The target was the NIF system FeS cluster assembly NifU N-terminal domain-containing protein from Candidatus Magasanikbacteria.

Target sequence: MDEIYREYILDLYRNPLNKKTLADFDVQHREYNPHCGDDIEVFIKFDEDGRVADIGHQGTGCAISQAAVSLIMEYVKGKAKEEILVISDSTMIELLGIPISPMRMKCATLGLQAIRKGIEHGLNEFNESKRI

Starting nanobody: EVQLVESGGGLVQPGGSLRLSCAASGSISNIFQMAWYRQAPGKGRELVAGIIHEWYYYYADSVKGRFTISRDNAKNTLYLQMNSLRPEDTAVYYCAFRRFDARSNSVKDYWGQGTLVTVSS

Co-folded model of the target and the binder:
């Protein structure tokens, strides 16, 4: 049963989704995995309602990390910040559709981590300016 | 649990057509991968066609343009329409479903018993 997912992952690796930068963005954030050298940068633009209006990524990595960031970016389009912040690692693994070993988990989730941390940094700055 | 039962196999002449069905009993929620495999005598099992996440379709090069995989969610049934059949398509055809369990980070594969397709004059 793994053969179809191998073809699927390779197809996403060769033809990535949302692999672009944005000229106009609210979030720019980069994550890297120092153990394997995967490097993902994310760009997010939100609309007036705080929903994803546009999203992009760039960087390098293994087929799993690159396929995963393509998938999670399609998944988060149109979602609100609050919805994105509660997306679990298990949801990321479901989108990939294969078991991920503990050693590979950081590769599989790096893109989702970059998105969540990018949004968290923006929220912290906003909350501090409103409360102070 | 899921139980899979294939039907629609049989003897057909070269150039003919068959439609295989795979009926699933039980819940098919969280089934993200559905596929047809085949095994010819004395050979290994090979992937023929598959569906991932209801939108990604895969076909082996040997069957592209001749075979069509489809599903009917209301009937919990996976189909394989086989047209322009050739003697080399002779095999036992198996359907397979994969469920992902997010709690255990694991997959569960379900296989049917198989249905024999013989293409011969």
């Amino acid at each position: 049963m793994d053969e179809i997912y191998r073809e699927y992952i390779l197809d996403l690796y060769r033809n990535p989704l949302n692999k672009k930068t944005l000229a106009d963005f609210d979030v720019q954030h980069r994550e890297y995995n120092p153990h394997c050298g995967d490097d993902i940068e994310v760009f997010i633009k939100f609309d007036e309602d705080g929903r994803v209006a546009d999203i992009g990524h760039q960087g390098t990595g293994c087929a799993i990390s690159q396929a995963a960031v393509s998938l999670i970016m399609e998944y988060v389009k149109g979602k609100a910040k609050e919805e994105i912040l509660v997306i679990s690692d298990s949801t990321m693994i479901e989108l990939l559709g294969i078991p991920i070993s503990p050693m590979r988990m950081k590769c599989a989730t790096l893109g989702l981590q970059a998105i969540r941390k990018g949004i968290e940094h923006g929220l912290n700055e906003f909350n501090e300016s409103k409360r102070i | 649990e899921v139980q899979l039962v294939e039907s629609g196999g049989g003897l057909v002449q070269p150039g003919g057509s068959l439609r295989l069905s795979c009926a699933a009993s039980g819940s098919i929620s969280n089934i993200f991968q559905m596929a047809w495999y085949r095994q010819a005598p004395g050979k290994g099992r090979e992937l023929v066609a598959g569906i991932i996440h209801e939108w990604y379709y895969y076909y082996a090069d040997s069957v592209k343009g001749r075979f069509t995989i489809s599903r009917d969610n209301a009937k919990n049934t996976l189909y394989l329409q086989m047209n322009s059949l050739r003697p080399e398509d002779t095999a036992v055809y198996y359907c397979a479903f994969r469920r992902f369990d997010a709690r255990s980070n694991s997959v569960k594969d379900y296989w049917g018993q198989g249905t024999l397709v013989t293409v011969s004059s």

Every structure and outcome here was predicted by computation, and none has been tested in the lab.

The first trial, A35M/I52D, gave a design expected to be a far weaker binder than the starting nanobody, which stayed as the template. In CDR2, Ile52 had rested against the target's Ile4, Tyr5 and Tyr8, while Ala35 in CDR1 only grazed Ile4. The mutant could not be placed reliably. Burying a carboxylate in that hydrophobic patch was a plausible cause, though the larger methionine may also have interfered.

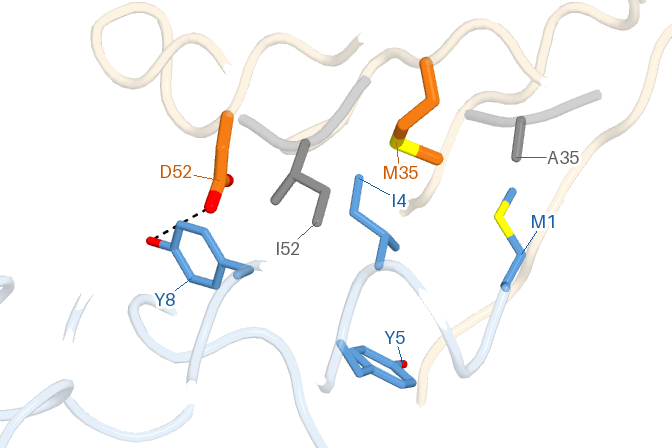
I52D and A35M with target Met1, Ile4, Tyr5 and Tyr8, showing old side chains in gray, new ones in orange and target residues in blue. In every panel, a dashed line is a polar contact in that particular model; the text goes by what most predictions agree on, which may be fewer bonds.

Q33K/Y58H was expected to make a weaker binder and was dropped. Gln33 in CDR1 had hydrogen-bonded to the target's Met1 backbone and touched Met1, Ile4 and Tyr5, whereas lysine found no lasting partner. In CDR2, His58 traded the tyrosine's contact with target Glu7 for a hydrogen bond to Asp11. The nanobody also shifted, taking its Leu47 and Ile52 off target Ile4, so lost hydrophobic packing may have contributed.

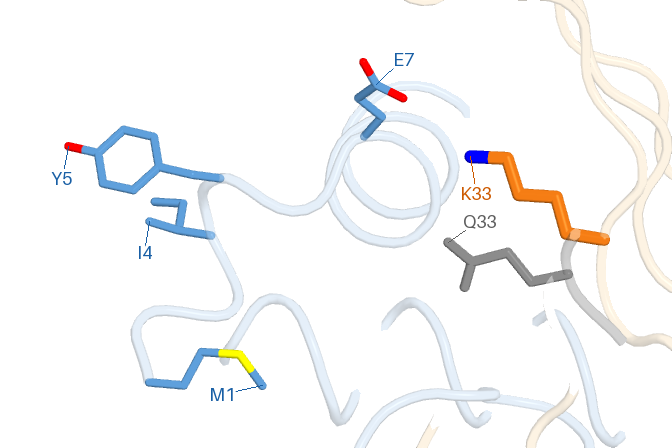
Q33K with target Met1, Ile4, Tyr5 and Glu7.

With Y58K alone, expected binding was about the same, and the template stood. Lysine gave up the ring's packing against target Glu7 and only brushed Ile4, Glu7 and Asp11, forming no salt bridge despite the nearby acids.

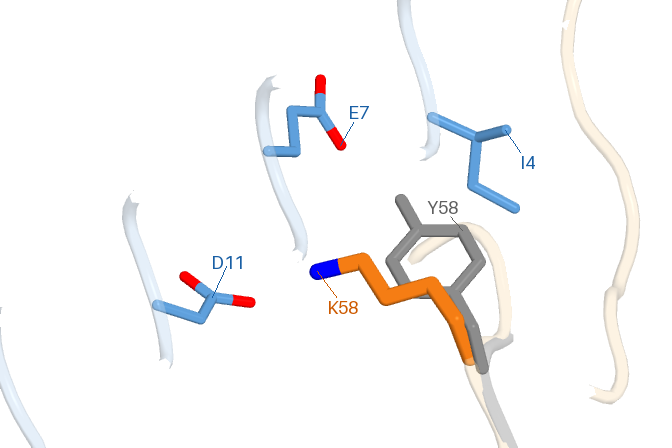
Y58K near target Ile4, Glu7 and Asp11, with the old binder overlaid on the new pose.

The CDR3 mutant F97L was expected to be neither a stronger nor a weaker binder and was not kept. Both side chains scarcely reached target Met1, so there seemed to be little at stake.

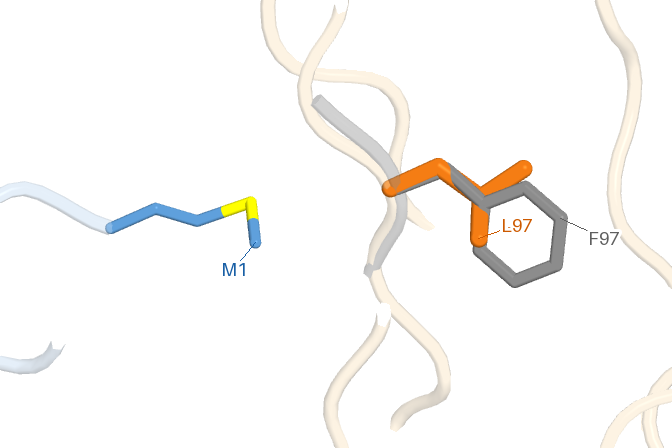
F97L near target Met1, with the old binder overlaid on the new pose.

Q33A/V107F was expected to give a stronger binder and became the template. Val107 in CDR3 had touched only target Pro99, but the broad phenylalanine ring also covered Ile93, Glu94, Gly97 and Ile98, where a helix runs into a loop. Ala33 kept only the contact with target Tyr5. Elsewhere, the binder's Arg98 gained a hydrogen bond to the target's Gly97 backbone, and binder Asn105 moved its hydrogen bond from the target's Ile100 backbone to Ser90. The wider aromatic packing was an appealing explanation, but neither mutation was tried alone.

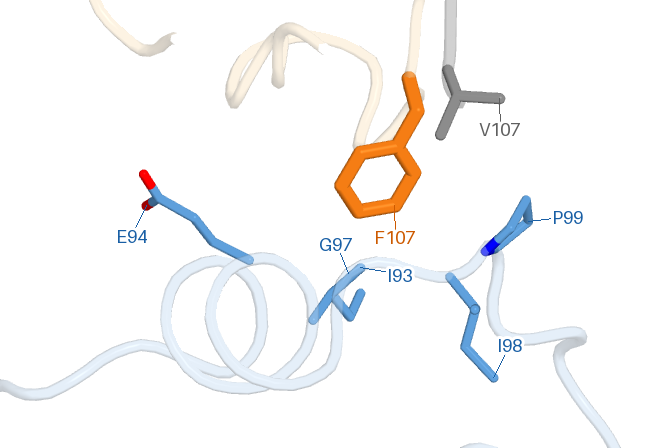
V107F with target Ile93, Glu94, Gly97, Ile98 and Pro99.

W55R in CDR2 left the expected strength essentially unchanged and was not adopted. Tryptophan had lain against the target's Tyr8 and Leu71, while arginine merely skimmed Glu74. That suggested the tryptophan's packing was dispensable.

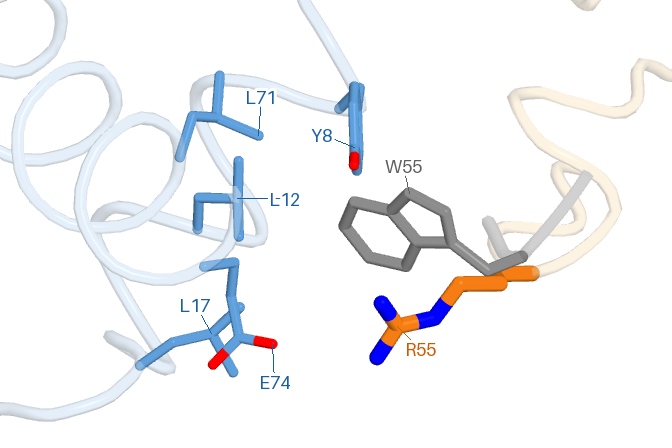
W55R with target Tyr8, Leu12, Leu17, Leu71 and Glu74.

For the CDR3 pair F100M/D109A, the expectation was a weaker binder, so the template stayed. Met100 retained the phenylalanine's contacts with target Ile93 and Glu94 but not Ser90. Asp109 had touched target Met1 and hydrogen-bonded to its backbone, and alanine did neither. Hydrogen bonds from the binder's Tyr37 to target Glu3 and from its Asn105 to target Ser90 also disappeared, although Tyr37 gained one to the Met1 backbone. A thinner polar network may have mattered, with either mutation potentially responsible.

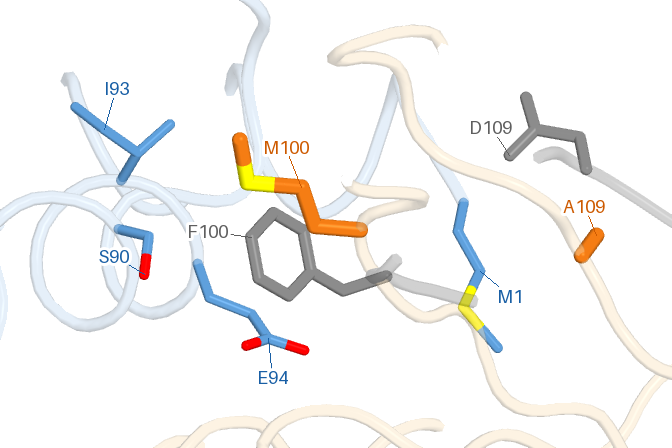
F100M and D109A with target Met1, Ser90, Ile93 and Glu94.

Y56R/Y58V, both in CDR2, produced what was expected to be a weaker binder and was set aside. Tyr56 had leaned on the target's Tyr8 and Asp11; arginine kept the Tyr8 contact and made a salt bridge to Asp11. Tyr58 had covered target Ile4 and Glu7, but the short valine hardly reached Ile4. The new charge pair apparently could not make up for losing the aromatic rings.

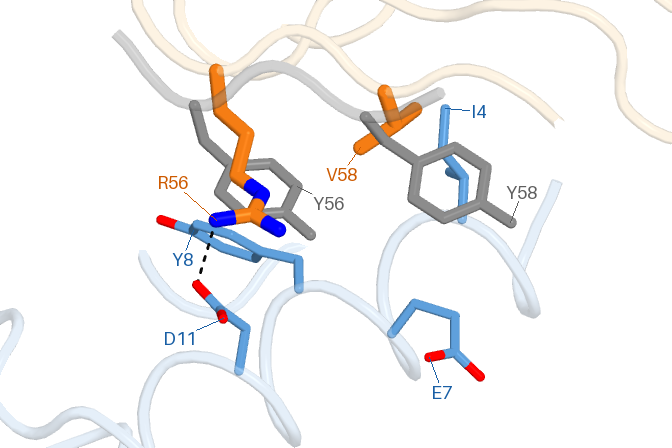
Y56R and Y58V with target Ile4, Glu7, Tyr8 and Asp11.

I51L in CDR2 made no real difference to predicted binding and was left out. Isoleucine and its isomer leucine both had only marginal contact with target Ile4.

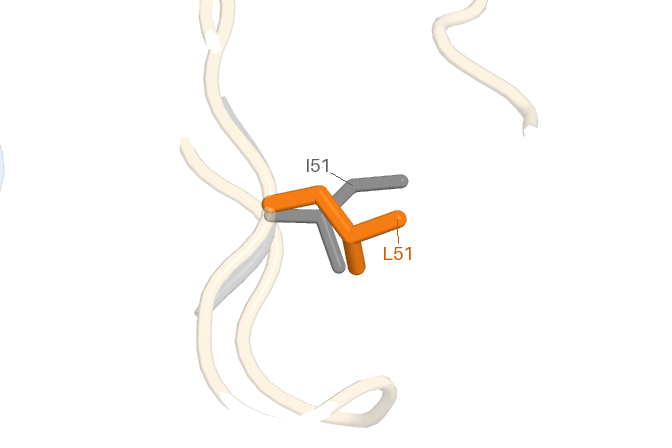
I51L, with no target residue close enough to draw.

The E54D variant was expected to bind about as well as the template, which was retained. This CDR2 mutation shortened the side chain without changing its charge, and neither acid engaged the target consistently.

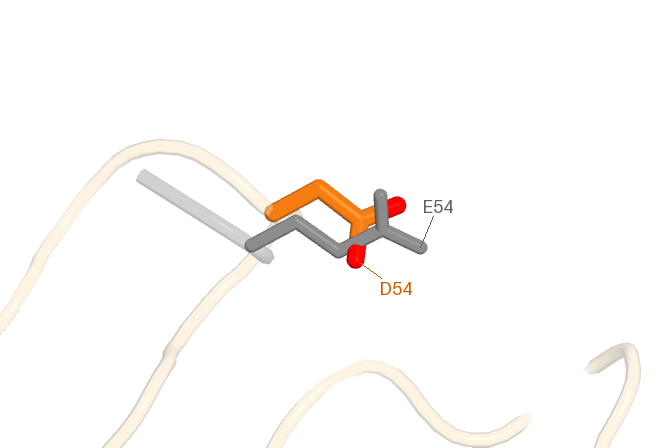
E54D, with no target residue near enough to show.

R98L was expected to leave a far weaker binder and was discarded. From CDR3, Arg98 had formed a salt bridge with target Asp2, hydrogen-bonded to the Gly97 backbone and nestled against Met1 and Tyr5. With leucine, no dependable binding arrangement emerged. Arginine probably tied the target's N-terminus and its Gly97 loop to the nanobody at once, using polar interactions that a hydrocarbon side chain cannot supply.

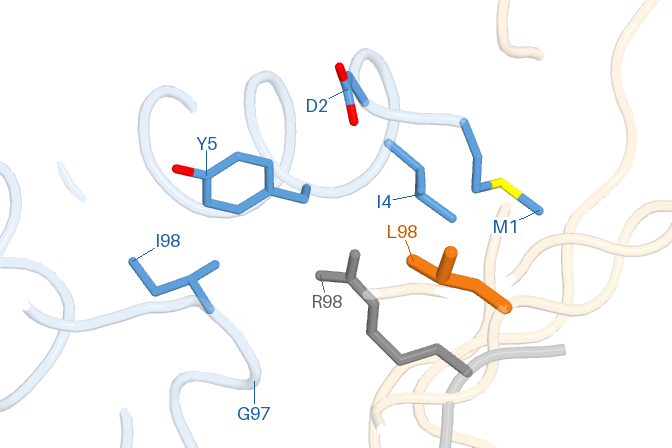
R98L with target Met1, Asp2, Ile4, Tyr5, Gly97 and Ile98.

Tried alone, Y56R was expected to be a weaker binder, so Tyr56 stayed. Arginine again paired with target Asp11 and touched Tyr8, this time reaching Leu12 too. Meanwhile, binder Tyr58 lost target Ile4 and binder Phe100 lost target Ser90. Salt bridges near solvent often barely repay the cost of shedding water, and a flat ring may simply have fitted this helix face better.

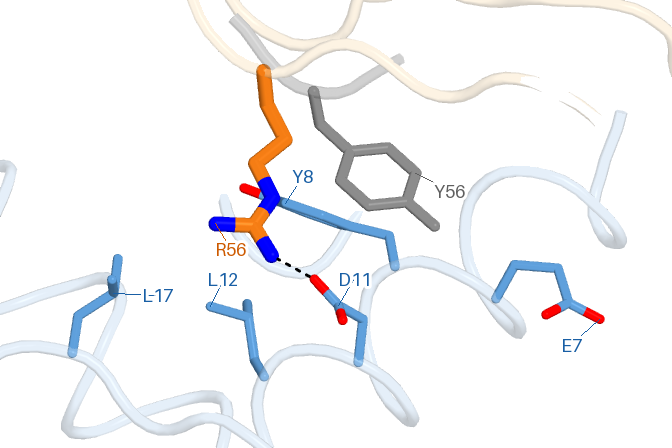
Y56R with target Glu7, Tyr8, Asp11, Leu12 and Leu17.

Y58F came out level with the template in expected strength and was not carried forward. Phenylalanine stayed against target Glu7 but lost Ile4, implying that neither that contact nor the tyrosine hydroxyl was essential.

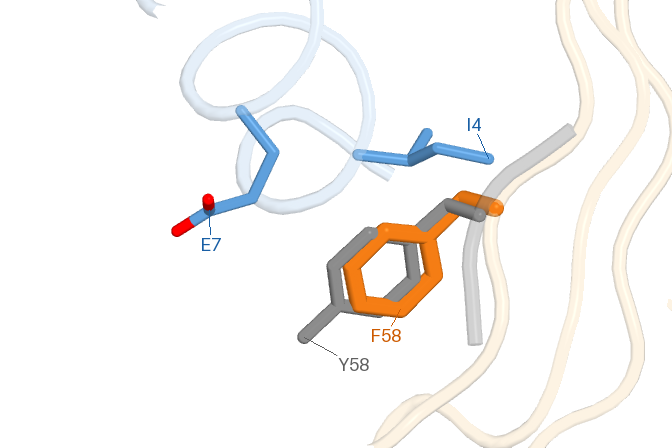
Y58F with target Ile4 and Glu7.

With Y56K/F100E, the nanobody was expected to be a much weaker binder, and both mutations were rejected. Tyr56 had sat against the target's Tyr8 and Asp11, and Phe100 against its Ser90, Ile93 and Glu94. The mutant had no trustworthy pose to inspect. Lost aromatic packing and repulsion between the new glutamate and target Glu94 were both possible causes.

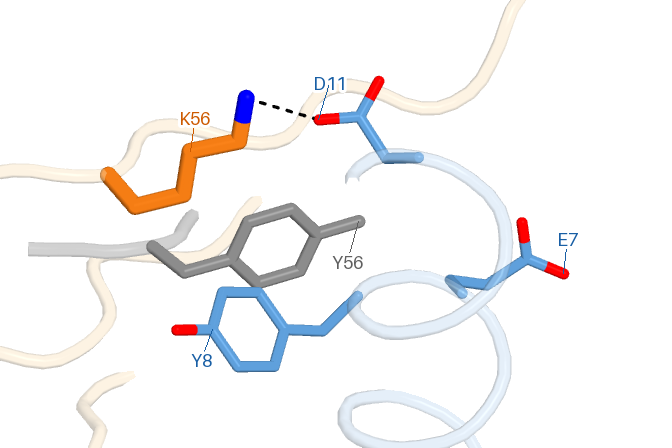
Y56K with target Glu7, Tyr8 and Asp11.

F32R/F107L was expected to be a comparable binder and did not replace the template. In CDR1, Arg32 added a salt bridge to the contact Phe32 had made with target Glu94. Leu107 held on to target Gly97, Ile98 and Pro99 but lost Ile93 and Glu94. A gain may have offset a loss, or both changes may have been minor.

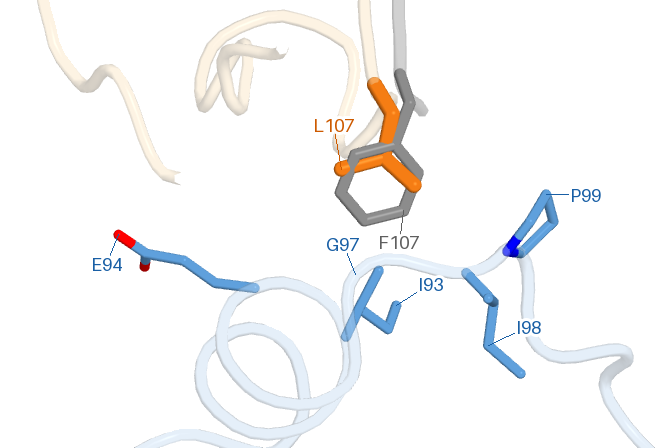
F107L with target Ile93, Glu94, Gly97, Ile98 and Pro99.

F32V yielded a design expected to be a stronger binder, and it became the template. Phe32 had rested on target Glu94, whereas valine only grazed Tyr5 and Glu94. The binder's Phe100 also lost its contacts with target Ser90 and Ile93. Since the contacts only diminished, they did not explain the improvement.

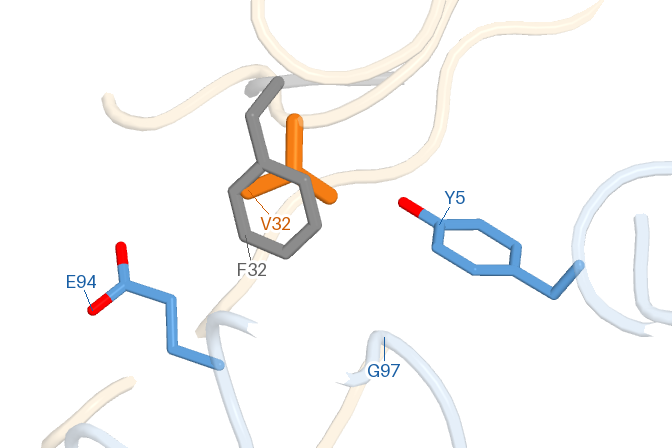
F32V with target Tyr5, Glu94 and Gly97.

After G50L in CDR2, predicted binding was about where it had been, and glycine was kept. Gly50 had hardly met target Ile4, while leucine reached Tyr5 and Tyr8. However, binder Ile52 came off target Ile4, and binder Tyr37 and Leu47 lost their respective hydrogen bond and packing with target Glu3. The added bulk seemed to redistribute contacts without a net benefit.

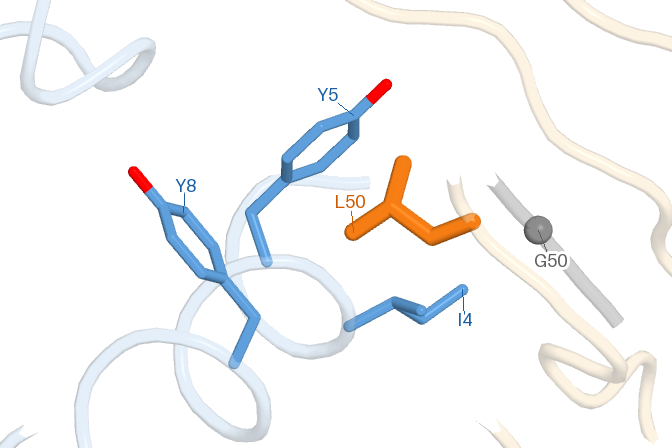
G50L with target Ile4, Tyr5 and Tyr8.

F97L/F100D was expected to be a far weaker binder, leaving the template in place. Binder residue 97 still scarcely touched target Met1. Asp100 lay against target Glu94 as phenylalanine had, but now brought like charges together, and binder Asn105 lost its hold on target Ser90. Because F97L had been neutral on an earlier template, repulsion from the aspartate was the likelier cause.

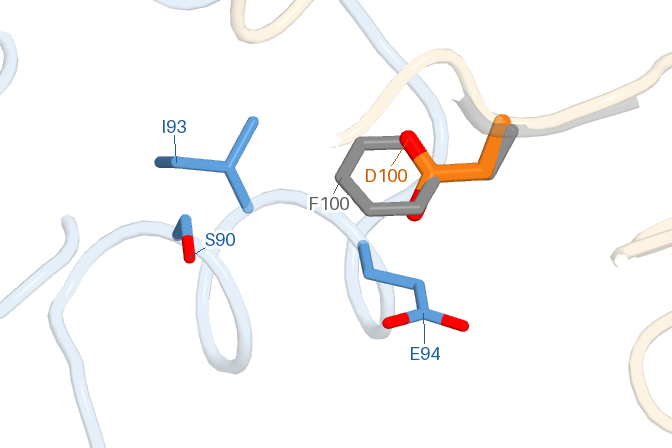
F100D with target Ser90, Ile93 and Glu94.

The best design overall carried F32V/Q33A/V107F. It was expected to be a far stronger binder than the starting nanobody, with moderate confidence in its modelled interface.

Final nanobody: EVQLVESGGGLVQPGGSLRLSCAASGSISNIVAMAWYRQAPGKGRELVAGIIHEWYYYYADSVKGRFTISRDNAKNTLYLQMNSLRPEDTAVYYCAFRRFDARSNSFKDYWGQGTLVTVSS

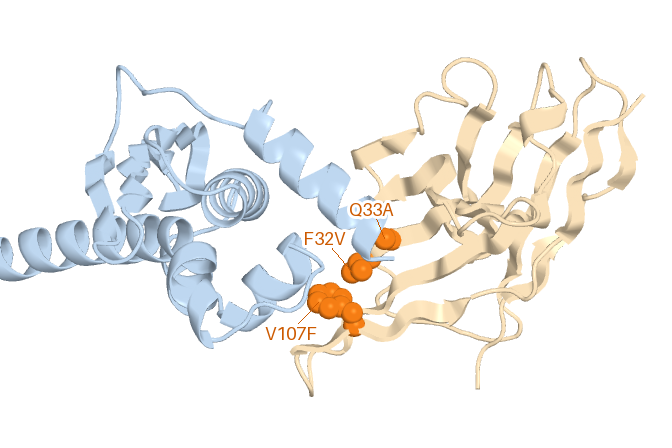
The final complex, with the target in pale blue, the binder in pale orange and side chains that differ from the start as orange spheres.

Taken together, the predictions favored a binder that gripped both the target's N-terminal stretch and its segment from Ser90 to Pro99. Arginine at binder position 98 bridged the two and was the clearest requirement. Around it, the binder's Tyr37 and Asp109 supplied hydrogen bonds to target Glu3 and the Met1 backbone. The target's helix face at Ile4, Tyr5 and Tyr8 appeared to suit the binder's hydrophobic Leu47 and Ile52 and its aromatic Tyr56. On the other segment, the favored binder combined phenylalanines at 100 and 107 with a hydrogen-bonding Asn105. It also had small side chains at 32 and 33, while positions 55 and 58 tolerated the single replacements tried.

The predictions argued against replacing Arg98 with a hydrophobic residue or trading Tyr56 for a positive charge, even to gain a salt bridge. They also disfavored acids at binder position 52, in the hydrophobic patch, and at 100, beside target Glu94, although that evidence came only from paired mutations.